A binder for this PaaI family thioesterase, from an uncultured Veillonella species, faces a mixed chemical problem. The site combines helices bearing leucines and alanines with a strand and loop rich in basic residues, and there are acids close by. A minibinder has to cover the nonpolar part while finding partners for both kinds of charge.

Target sequence: MTLVDQLGIEYLRLTDEGFESAMTLNEFHQQPYGLLNGGAILAYCEAIAGEASNKLGTADYEALKKAAGIDDAAHATDYEELKVVAGTRADKSGQKDFVQMNLMAKGVQDERLAAQLAKGPYVAVGQTVTGQHLNSMKSMGRVIATGTLIKKGNRNHVWQIDIRNEEGLRISQVTVVNALIYPMGAKGK

Starting binder, 67 residues: QEMSRSERRDELRRNFRYYARRYREGGSKEDKAVALEFLVDLLEMNDDDDDDDDDDYLREAARALNA

Predicted complex (target, then binder):
């Protein structure tokens, strides 16, 4: 059971431009006096922004595949199979080279393009979470989070998240900066 | 240093768009291949740590080069 599992997160809308989410509150989220813990709000925002950035990484990778002429139906499974096989190799350089060579064998003839595809999708790692806690509330009911992508950079994403209670009162405003990494080269033997 | 990094990126985008448009209008495989070379140039440039770019050229490329 992870921290995120205990938060009670529901995704209402999750796209590559924004999201809406709810978090159901109980005593797990409270501070010592029964009010919603500001730290729980920050953990919540980091979790949902991380998931949103991961979706962007997948979407960007799919766009690159389409540009390269690799149709989703024809080649999506091939990349996942190659990544699994590459993940059993001992070193990261060899893992990327293996995926690259197999992409070229399957029809990606430009060596530089195949190298870019061999990186796979990026994923997010939380870099900073900064919050303004504007109004208190009891740790009961729900909060509604609305996220907007403020900056889609090559090395990071910046999310602005508006946290309101069910009555529309603004509880917090949170900025999350995610660092983007390419995890290709998963642990070898 | 004759050209700034931002100026170089703008040049690559213009060249990408030029050949992508030629591909869409004429359908030449050569035009697509050249457009892809510029796309890869952009991707390699974006591997640099000090590069930030809000332009969603990957989505543009996906539409233009599969038309």
């Amino acid at each position: 059971m992870t921290l995120v599992d205990q938060l009670g997160i529901e995704y209402l809308r999750l796209t590559d431009e924004g999201f809406e989410s709810a978090m159901t509150l109980n005593e797990f989220h409270q501070q010592p006096y029964g009010l919603l813990n500001g730290g729980a709000i920050l953990a919540y925002c980091e979790a949902i922004a991380g998931e949103a950035s991961n979706k962007l990484g997948t979407a960007d990778y799919e766009a690159l595949k389409k540009a390269a002429g690799i149709d989703d139906a024809a080649h999506a499974t091939d990349y996942e199979e190659l990544k699994v096989v590459a993940g059993t190799r001992a070193d990261k350089s060899g893992q990327k080279d293996f995926v690259q060579m197999n992409l070229m064998a399957k029809g990606v003839q430009d060596e530089r393009l195949a190298a870019q595809l061999a990186k796979g999708p990026y994923v997010a790692v939380g870099q900073t979470v900064t919050g303004q806690h504007l109004n208190s509330m009891k740790s009961m009911g729900r909060v509604i989070a609305t996220g907007t992508l403020i900056k889609k950079g090559n090395r990071n994403h910046v999310w602005q998240i508006d946290i309101r209670n069910e009555e529309g009162l603004r509880i917090s405003q949170v900025t999350v900066v995610n660092a983007l990494i390419y995890p290709m080269g998963a642990k070898g033997k | 240093q004759e050209m700034s990094r931002s100026e170089r990126r703008d040049e690559l985008r213009r060249n990408f768009r030029y050949y992508a448009r030629r591909y869409r209008e004429g359908g030449s495989k050569e035009d697509k291949a050249v457009a892809l070379e510029f796309l890869v140039d952009l991707l390699e440039m974006n591997d640099d740590d000090d590069d930030d770019d809000d332009d969603d050229y990957l989505r543009e490329a996906a539409r233009a080069l599969n038309a």

All structures and effects here are computed, with predicted complexes judged at their interface, and nothing is measured. Each mutant is made from the running best and compared with it.

We begin with D47Q+L65A. Binder Asp47, in helix 2, forms a salt bridge with target Lys119 and a backbone hydrogen bond to target Arg155, while Leu65, in helix 3, grazes target Ala67. The pair is predicted to be severely damaging, and no reliable pose emerges. Glutamine cannot form that salt bridge, a plausible cause, though the smaller side chain at 65 may contribute.

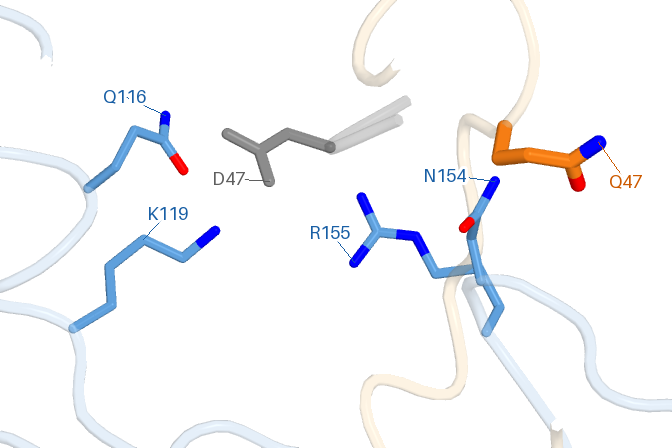
D47Q laid onto the earlier pose near target Gln116, Lys119, Asn154 and Arg155, with the old side chain gray, the new one orange and target residues blue. Throughout, dashed lines are the polar contacts of just the one model drawn; some don't hold up in repeat predictions, and the text doesn't count them.

In V40G+N66A, binder Val40 starts out against target Arg112 and Leu113, and Asn66 against target Lys66. Heavy damage is predicted, with the binder's placement left uncertain. Glycine both removes a nonpolar contact and tends to destabilize a helix, so I suspect position 40.

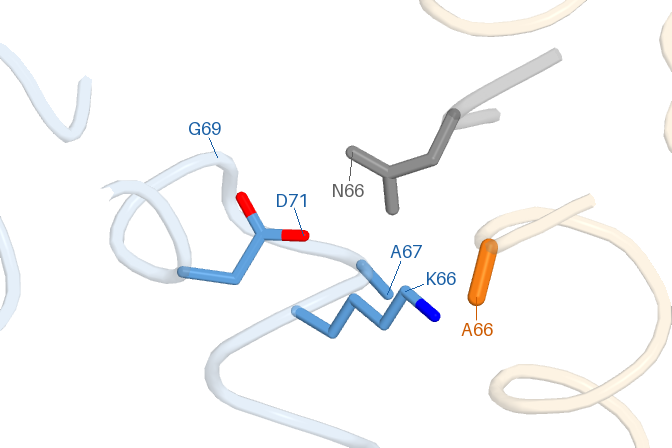
N66A beside target Lys66, Ala67, Gly69 and Asp71.

D49V+A62L replaces a binder loop residue that brushes target Arg155 and a helix 3 residue resting on target Ala63. It is predicted to be tolerated, with no real change, and is not kept. Val49 makes a backbone hydrogen bond to Arg155 and Leu62 also reaches target Leu64. However, binder Asp54 loses its hydrogen bond to the target Lys152 backbone and binder Leu58 leaves target Asp60, so gains and losses may cancel.

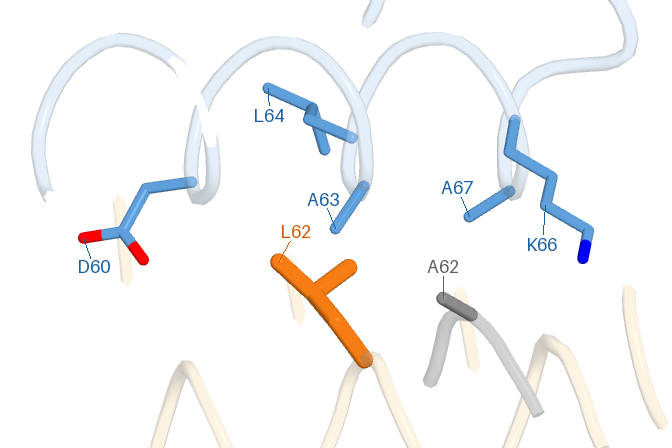
A62L among target Asp60, Ala63, Leu64, Lys66 and Ala67.

Next comes E37S+N66A. Binder Glu37, in helix 2, lies at the fringe of target Asp110 and Arg112, and Asn66 leans on target Lys66. This mutant is predicted to be advantageous and becomes the running best. Ser37 only skims Arg112, Ala66 keeps the lysine contact, and binder Leu65 settles onto target Ala67. Removing an acid near Asp110 may help, as may alanine's preference for helices. The result also points to V40G as the earlier problem.

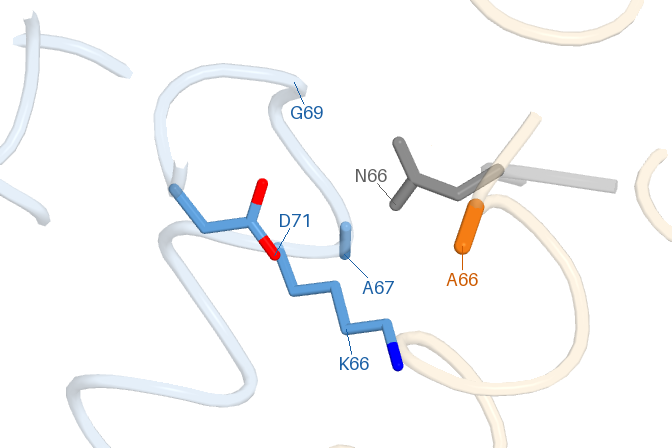
N66A with target Lys66, Ala67, Gly69 and Asp71 around it.

L58D+A61T alters binder helix 3, where Leu58 lies against target Asp60 and Leu64, and Ala61 just reaches target Ala67. The prediction is strongly damaging, without a dependable pose. Aspartate would put a charge beside both a leucine and another acid, and threonine is a poorer helix former than alanine.

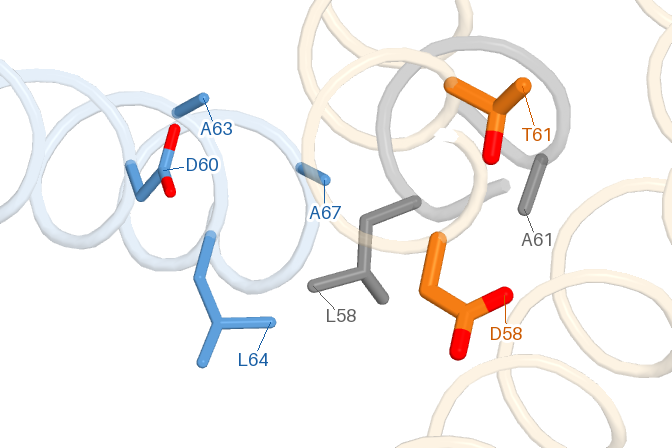
L58D and A61T facing target Asp60, Ala63, Leu64 and Ala67.

In D52P+R59P, binder loop residue Asp52 initially hydrogen-bonds with target Lys151 and Arg155. Arg59, in helix 3, forms salt bridges with target Asp16 and Asp60, despite the nearby target Lys152. The prolines are predicted to be damaging. The binder shifts, Pro52 hardly touches Arg155, and Pro59 rests on Asp60 and Lys152. New backbone hydrogen bonds from the loop apparently fail to repay the lost salt bridges, including binder Asp56's with Lys152.

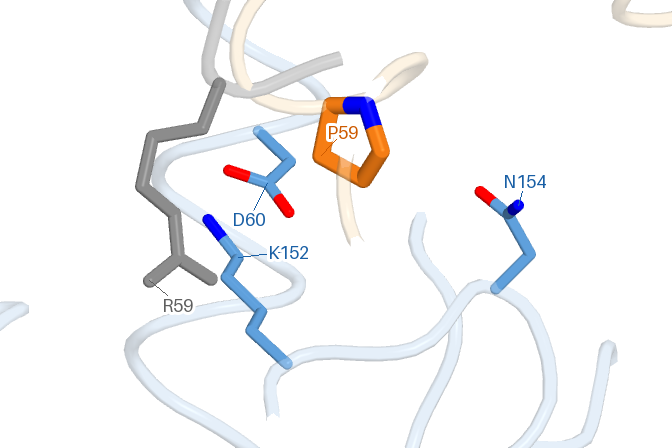
R59P near target Asp60, Lys152 and Asn154, with the old binder laid onto the new pose.

L39E+E44Q changes binder helix 2, where Leu39 lightly touches target Leu64 and Ala67, and Glu44 pairs with target Arg112. It is predicted to be very damaging, and the complex has no trustworthy arrangement. Either replacement could be responsible, since one brings charge to a nonpolar patch and the other removes a salt bridge.

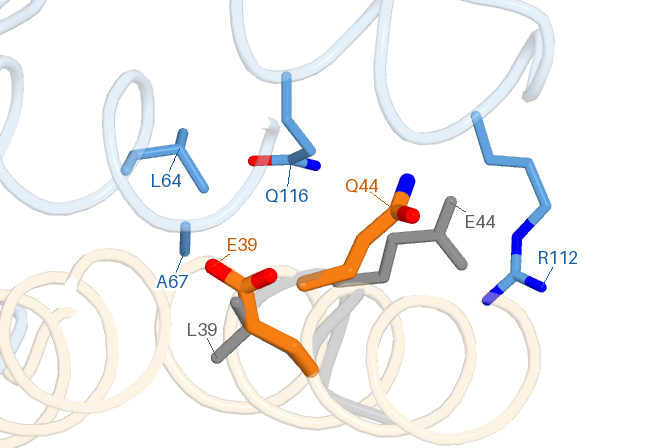
E44Q and L39E laid onto the earlier pose by target Leu64, Ala67, Arg112 and Gln116.

V40G+D54A trims binder Val40, which sits on target Arg112 and Leu113, and loop residue Asp54, which sits on target Lys151. The predicted damage is large and the pose unresolved. Gly40 again accompanies a poor result, although Ala54 may share the blame.

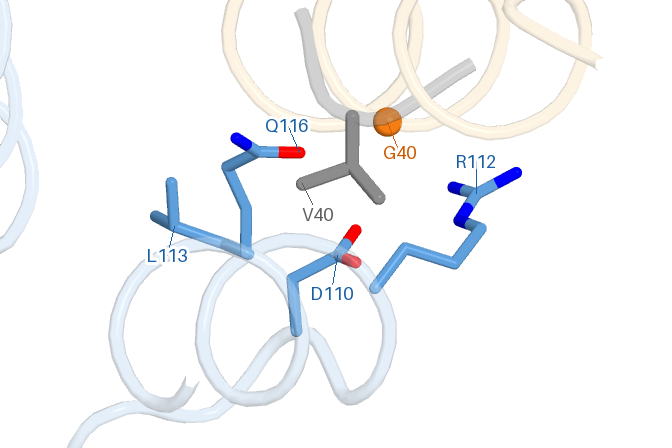
V40G opposite target Asp110, Arg112, Leu113 and Gln116.

With L43I+R59G, the binder residues at stake are Leu43, against target Leu64 and Gln116, and Arg59, bridging target Asp16 and Asp60. This combination is predicted to be damaging. In a shifted pose, Ile43 keeps only Gln116, Gly59 makes glancing contacts, and binder Leu58 comes away from Asp60 and Leu64. As with proline, losing the arginine's salt bridges is a likely cost.

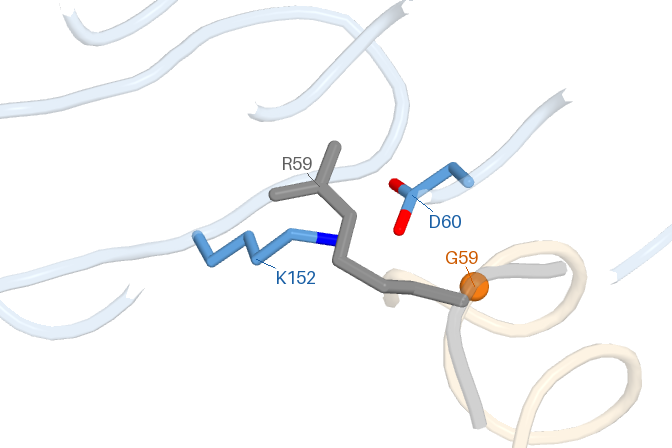
R59G near target Asp60 and Lys152, with the old binder laid onto the new pose.

K32Y+R59L replaces binder Lys32, a helix 2 residue skirting target Ala67 and Gly69, along with the same salt-bridging Arg59. The outcome is predicted to be severely damaging, with no credible pose. Leucine suits a helix, so the common thread at 59 seems to be the missing positive charge, though Tyr32 remains a possible cause.

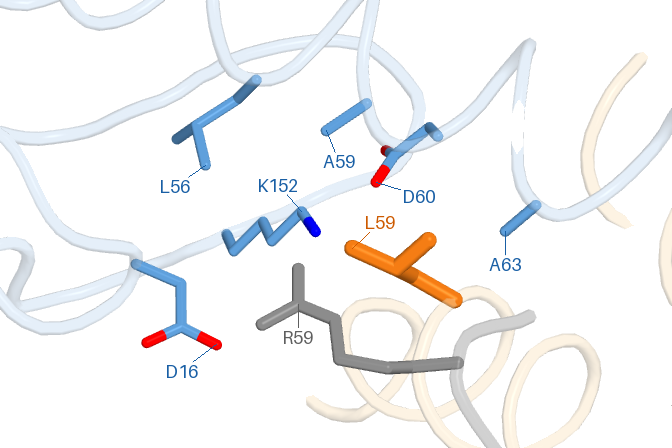
R59L among target Asp16, Leu56, Ala59, Asp60, Ala63 and Lys152.

D54F+L65F puts aromatic rings where binder Asp54 meets target Lys151 and binder Leu65 meets target Ala67. Major damage is predicted. The pose is too uncertain to show which ring is at fault.

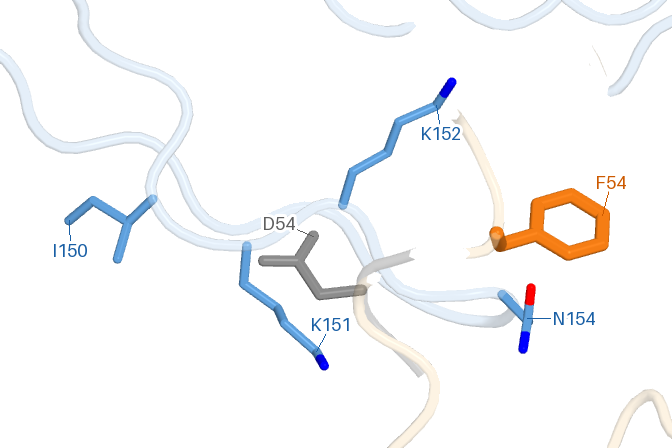
D54F laid onto the earlier pose beside target Ile150, Lys151, Lys152 and Asn154.

D54E+L65I makes conservative replacements at those same contacts with target Lys151 and Ala67. It is predicted to be damaging, though less so than the aromatic pair, and also lacks a reliable pose. Charge and nonpolar character are both preserved, so shape may matter, but there are no contacts to confirm that.

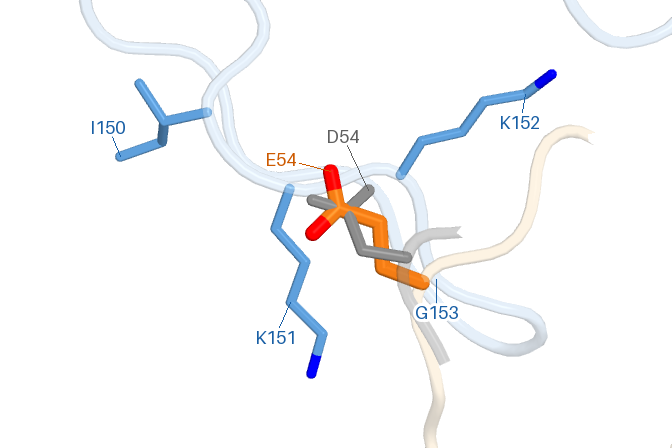
D54E alongside target Ile150, Lys151, Lys152 and Gly153.

In L36N+D54Y, binder Leu36 of helix 2 begins against target Ala67 and Ala68, and Asp54 against target Lys151. This is predicted to be highly damaging, leaving the binding mode undefined. Asparagine is a poor match for alanine methyl groups, and an aromatic residue at 54 is again under suspicion.

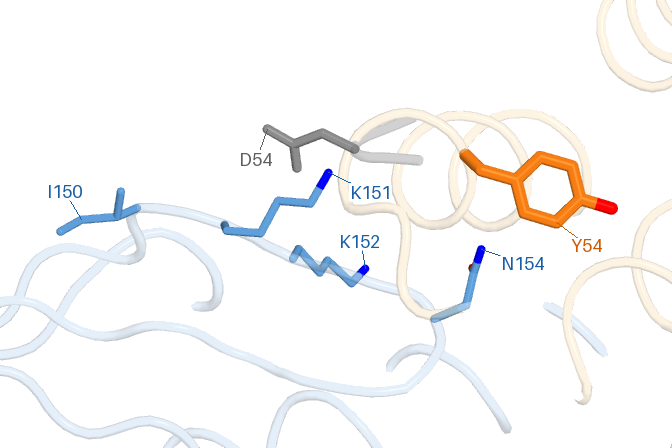
D54Y laid onto the earlier pose next to target Ile150, Lys151, Lys152 and Asn154.

L43I+D47E revisits binder Leu43, on target Leu64 and Gln116, and Asp47, which engages target Lys119 and Arg155. The pair is predicted to be advantageous and is carried forward. Ile43 retains both contacts, while Glu47 keeps the salt bridge and backbone hydrogen bond and adds a hydrogen bond to Gln116. Binder Ser37 now hydrogen-bonds to target Arg112, though Leu58 loses target Leu64. Glutamate offers glutamine's reach while keeping the charge, which may explain their different fates, but neither is tested alone.

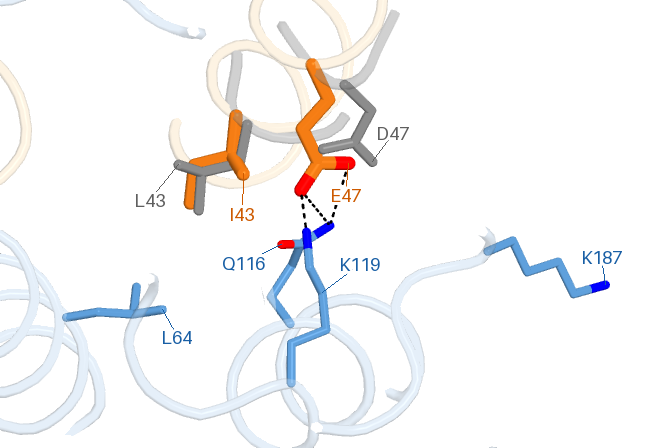
D47E and L43I with target Leu64, Gln116, Lys119 and Lys187.

Now take D54R+A62G. In the running best, binder Asp54 hydrogen-bonds to the target Lys152 backbone, and Ala62 lies on target Ala63 and Lys66. The prediction is advantageous, making this the new running best. Arg54 rests on target Leu149 and hydrogen-bonds to its backbone, while Gly62 scarcely contacts the target. Binder Asp50 also gains contacts with target Gly153, Asn154 and Arg155. Arginine's long arm and hydrogen-bond donors may find a grip unavailable to the other residues tried at 54, though Gly62 could also contribute.

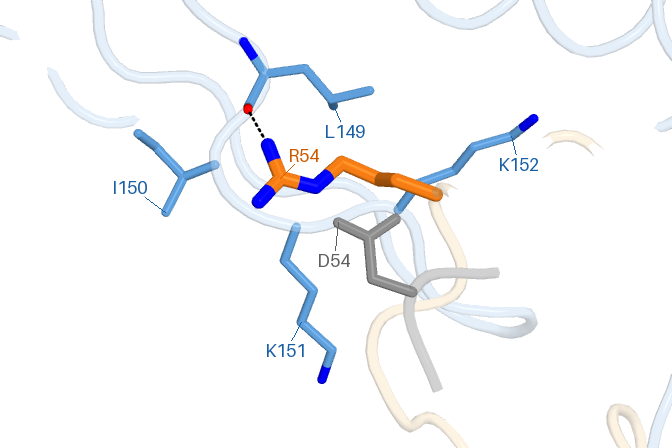
D54R along target Leu149, Ile150, Lys151 and Lys152.

V40G+N46D replaces binder Val40, still on target Arg112 and Leu113, and Asn46, which makes a backbone hydrogen bond to target Asn154. It is predicted to be strongly damaging. Asp46 keeps that bond, but Gly40 barely reaches its neighbors, and hydrogen bonds from binder Ser37 to Arg112 and Glu47 to target Gln116 are lost. Valine probably seats this stretch of helix against the target.

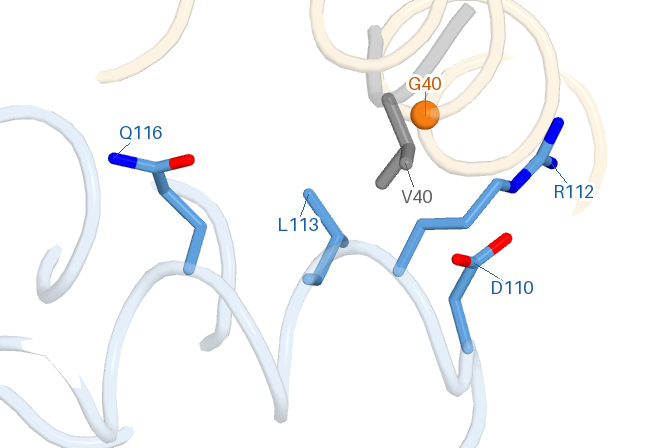
V40G across from target Asp110, Arg112, Leu113 and Gln116.

S37H+L65F changes binder Ser37, hydrogen-bonded to target Arg112, and Leu65, resting on target Ala67. It is predicted to be tolerated, leaving the running best unchanged. His37 hydrogen-bonds to both target Asp110 and Arg112, and Phe65 stays on Ala67, while binder Ala66 loses target Lys66. Phe65 fits in this background, hinting that Phe54 was the earlier liability.

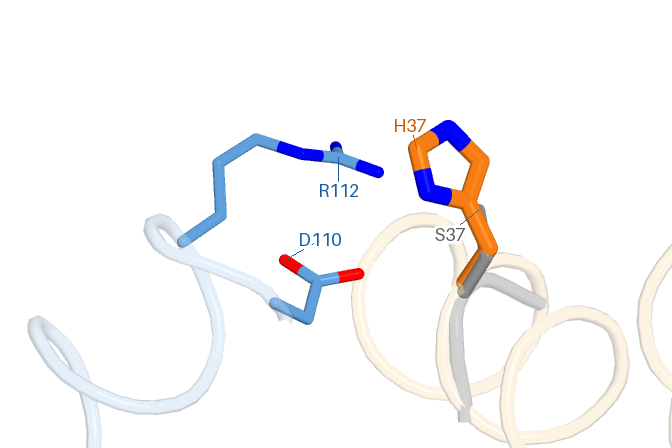
S37H beside target Asp110 and Arg112.

The best design overall carries E37S+L43I+D47E+D54R+A62G+N66A. It is predicted to be far better than the start, with a confidently modelled interface.

Final binder: QEMSRSERRDELRRNFRYYARRYREGGSKEDKAVALSFLVDLIEMNEDDDDDDRDDYLREAGRALAA

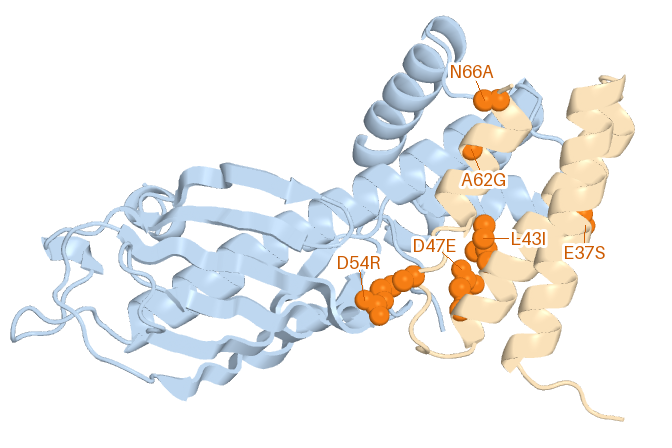
The final complex, with the target pale blue, the binder pale orange and side chains that differ from the start as orange spheres.

The predictions favor nonpolar side chains at binder positions 36, 40, 43, 58 and 65, along the target helices carrying Asp60, Ala67, Leu113 and Gln116. Around these, they favor matched charges: acids at binder 41 and 44 for target Arg112, glutamate at 47 for target Lys119 and Gln116, and arginine at 59 for target Asp16 and Asp60. The binder's acidic loop follows target Lys151 through Asn156, with arginine at 54 reaching target Leu149. Serine or histidine suits binder position 37, and 62 and 66 appear to need little bulk.

The things to avoid are glycine at binder 40, loss of charge at 44, 47 or 59, polar or charged residues at 36, 39 or 58, and aromatics at 54. Because replacements always come in pairs, these preferences are inferences, firmest at 40 and 59, where predicted damage recurs with different partners.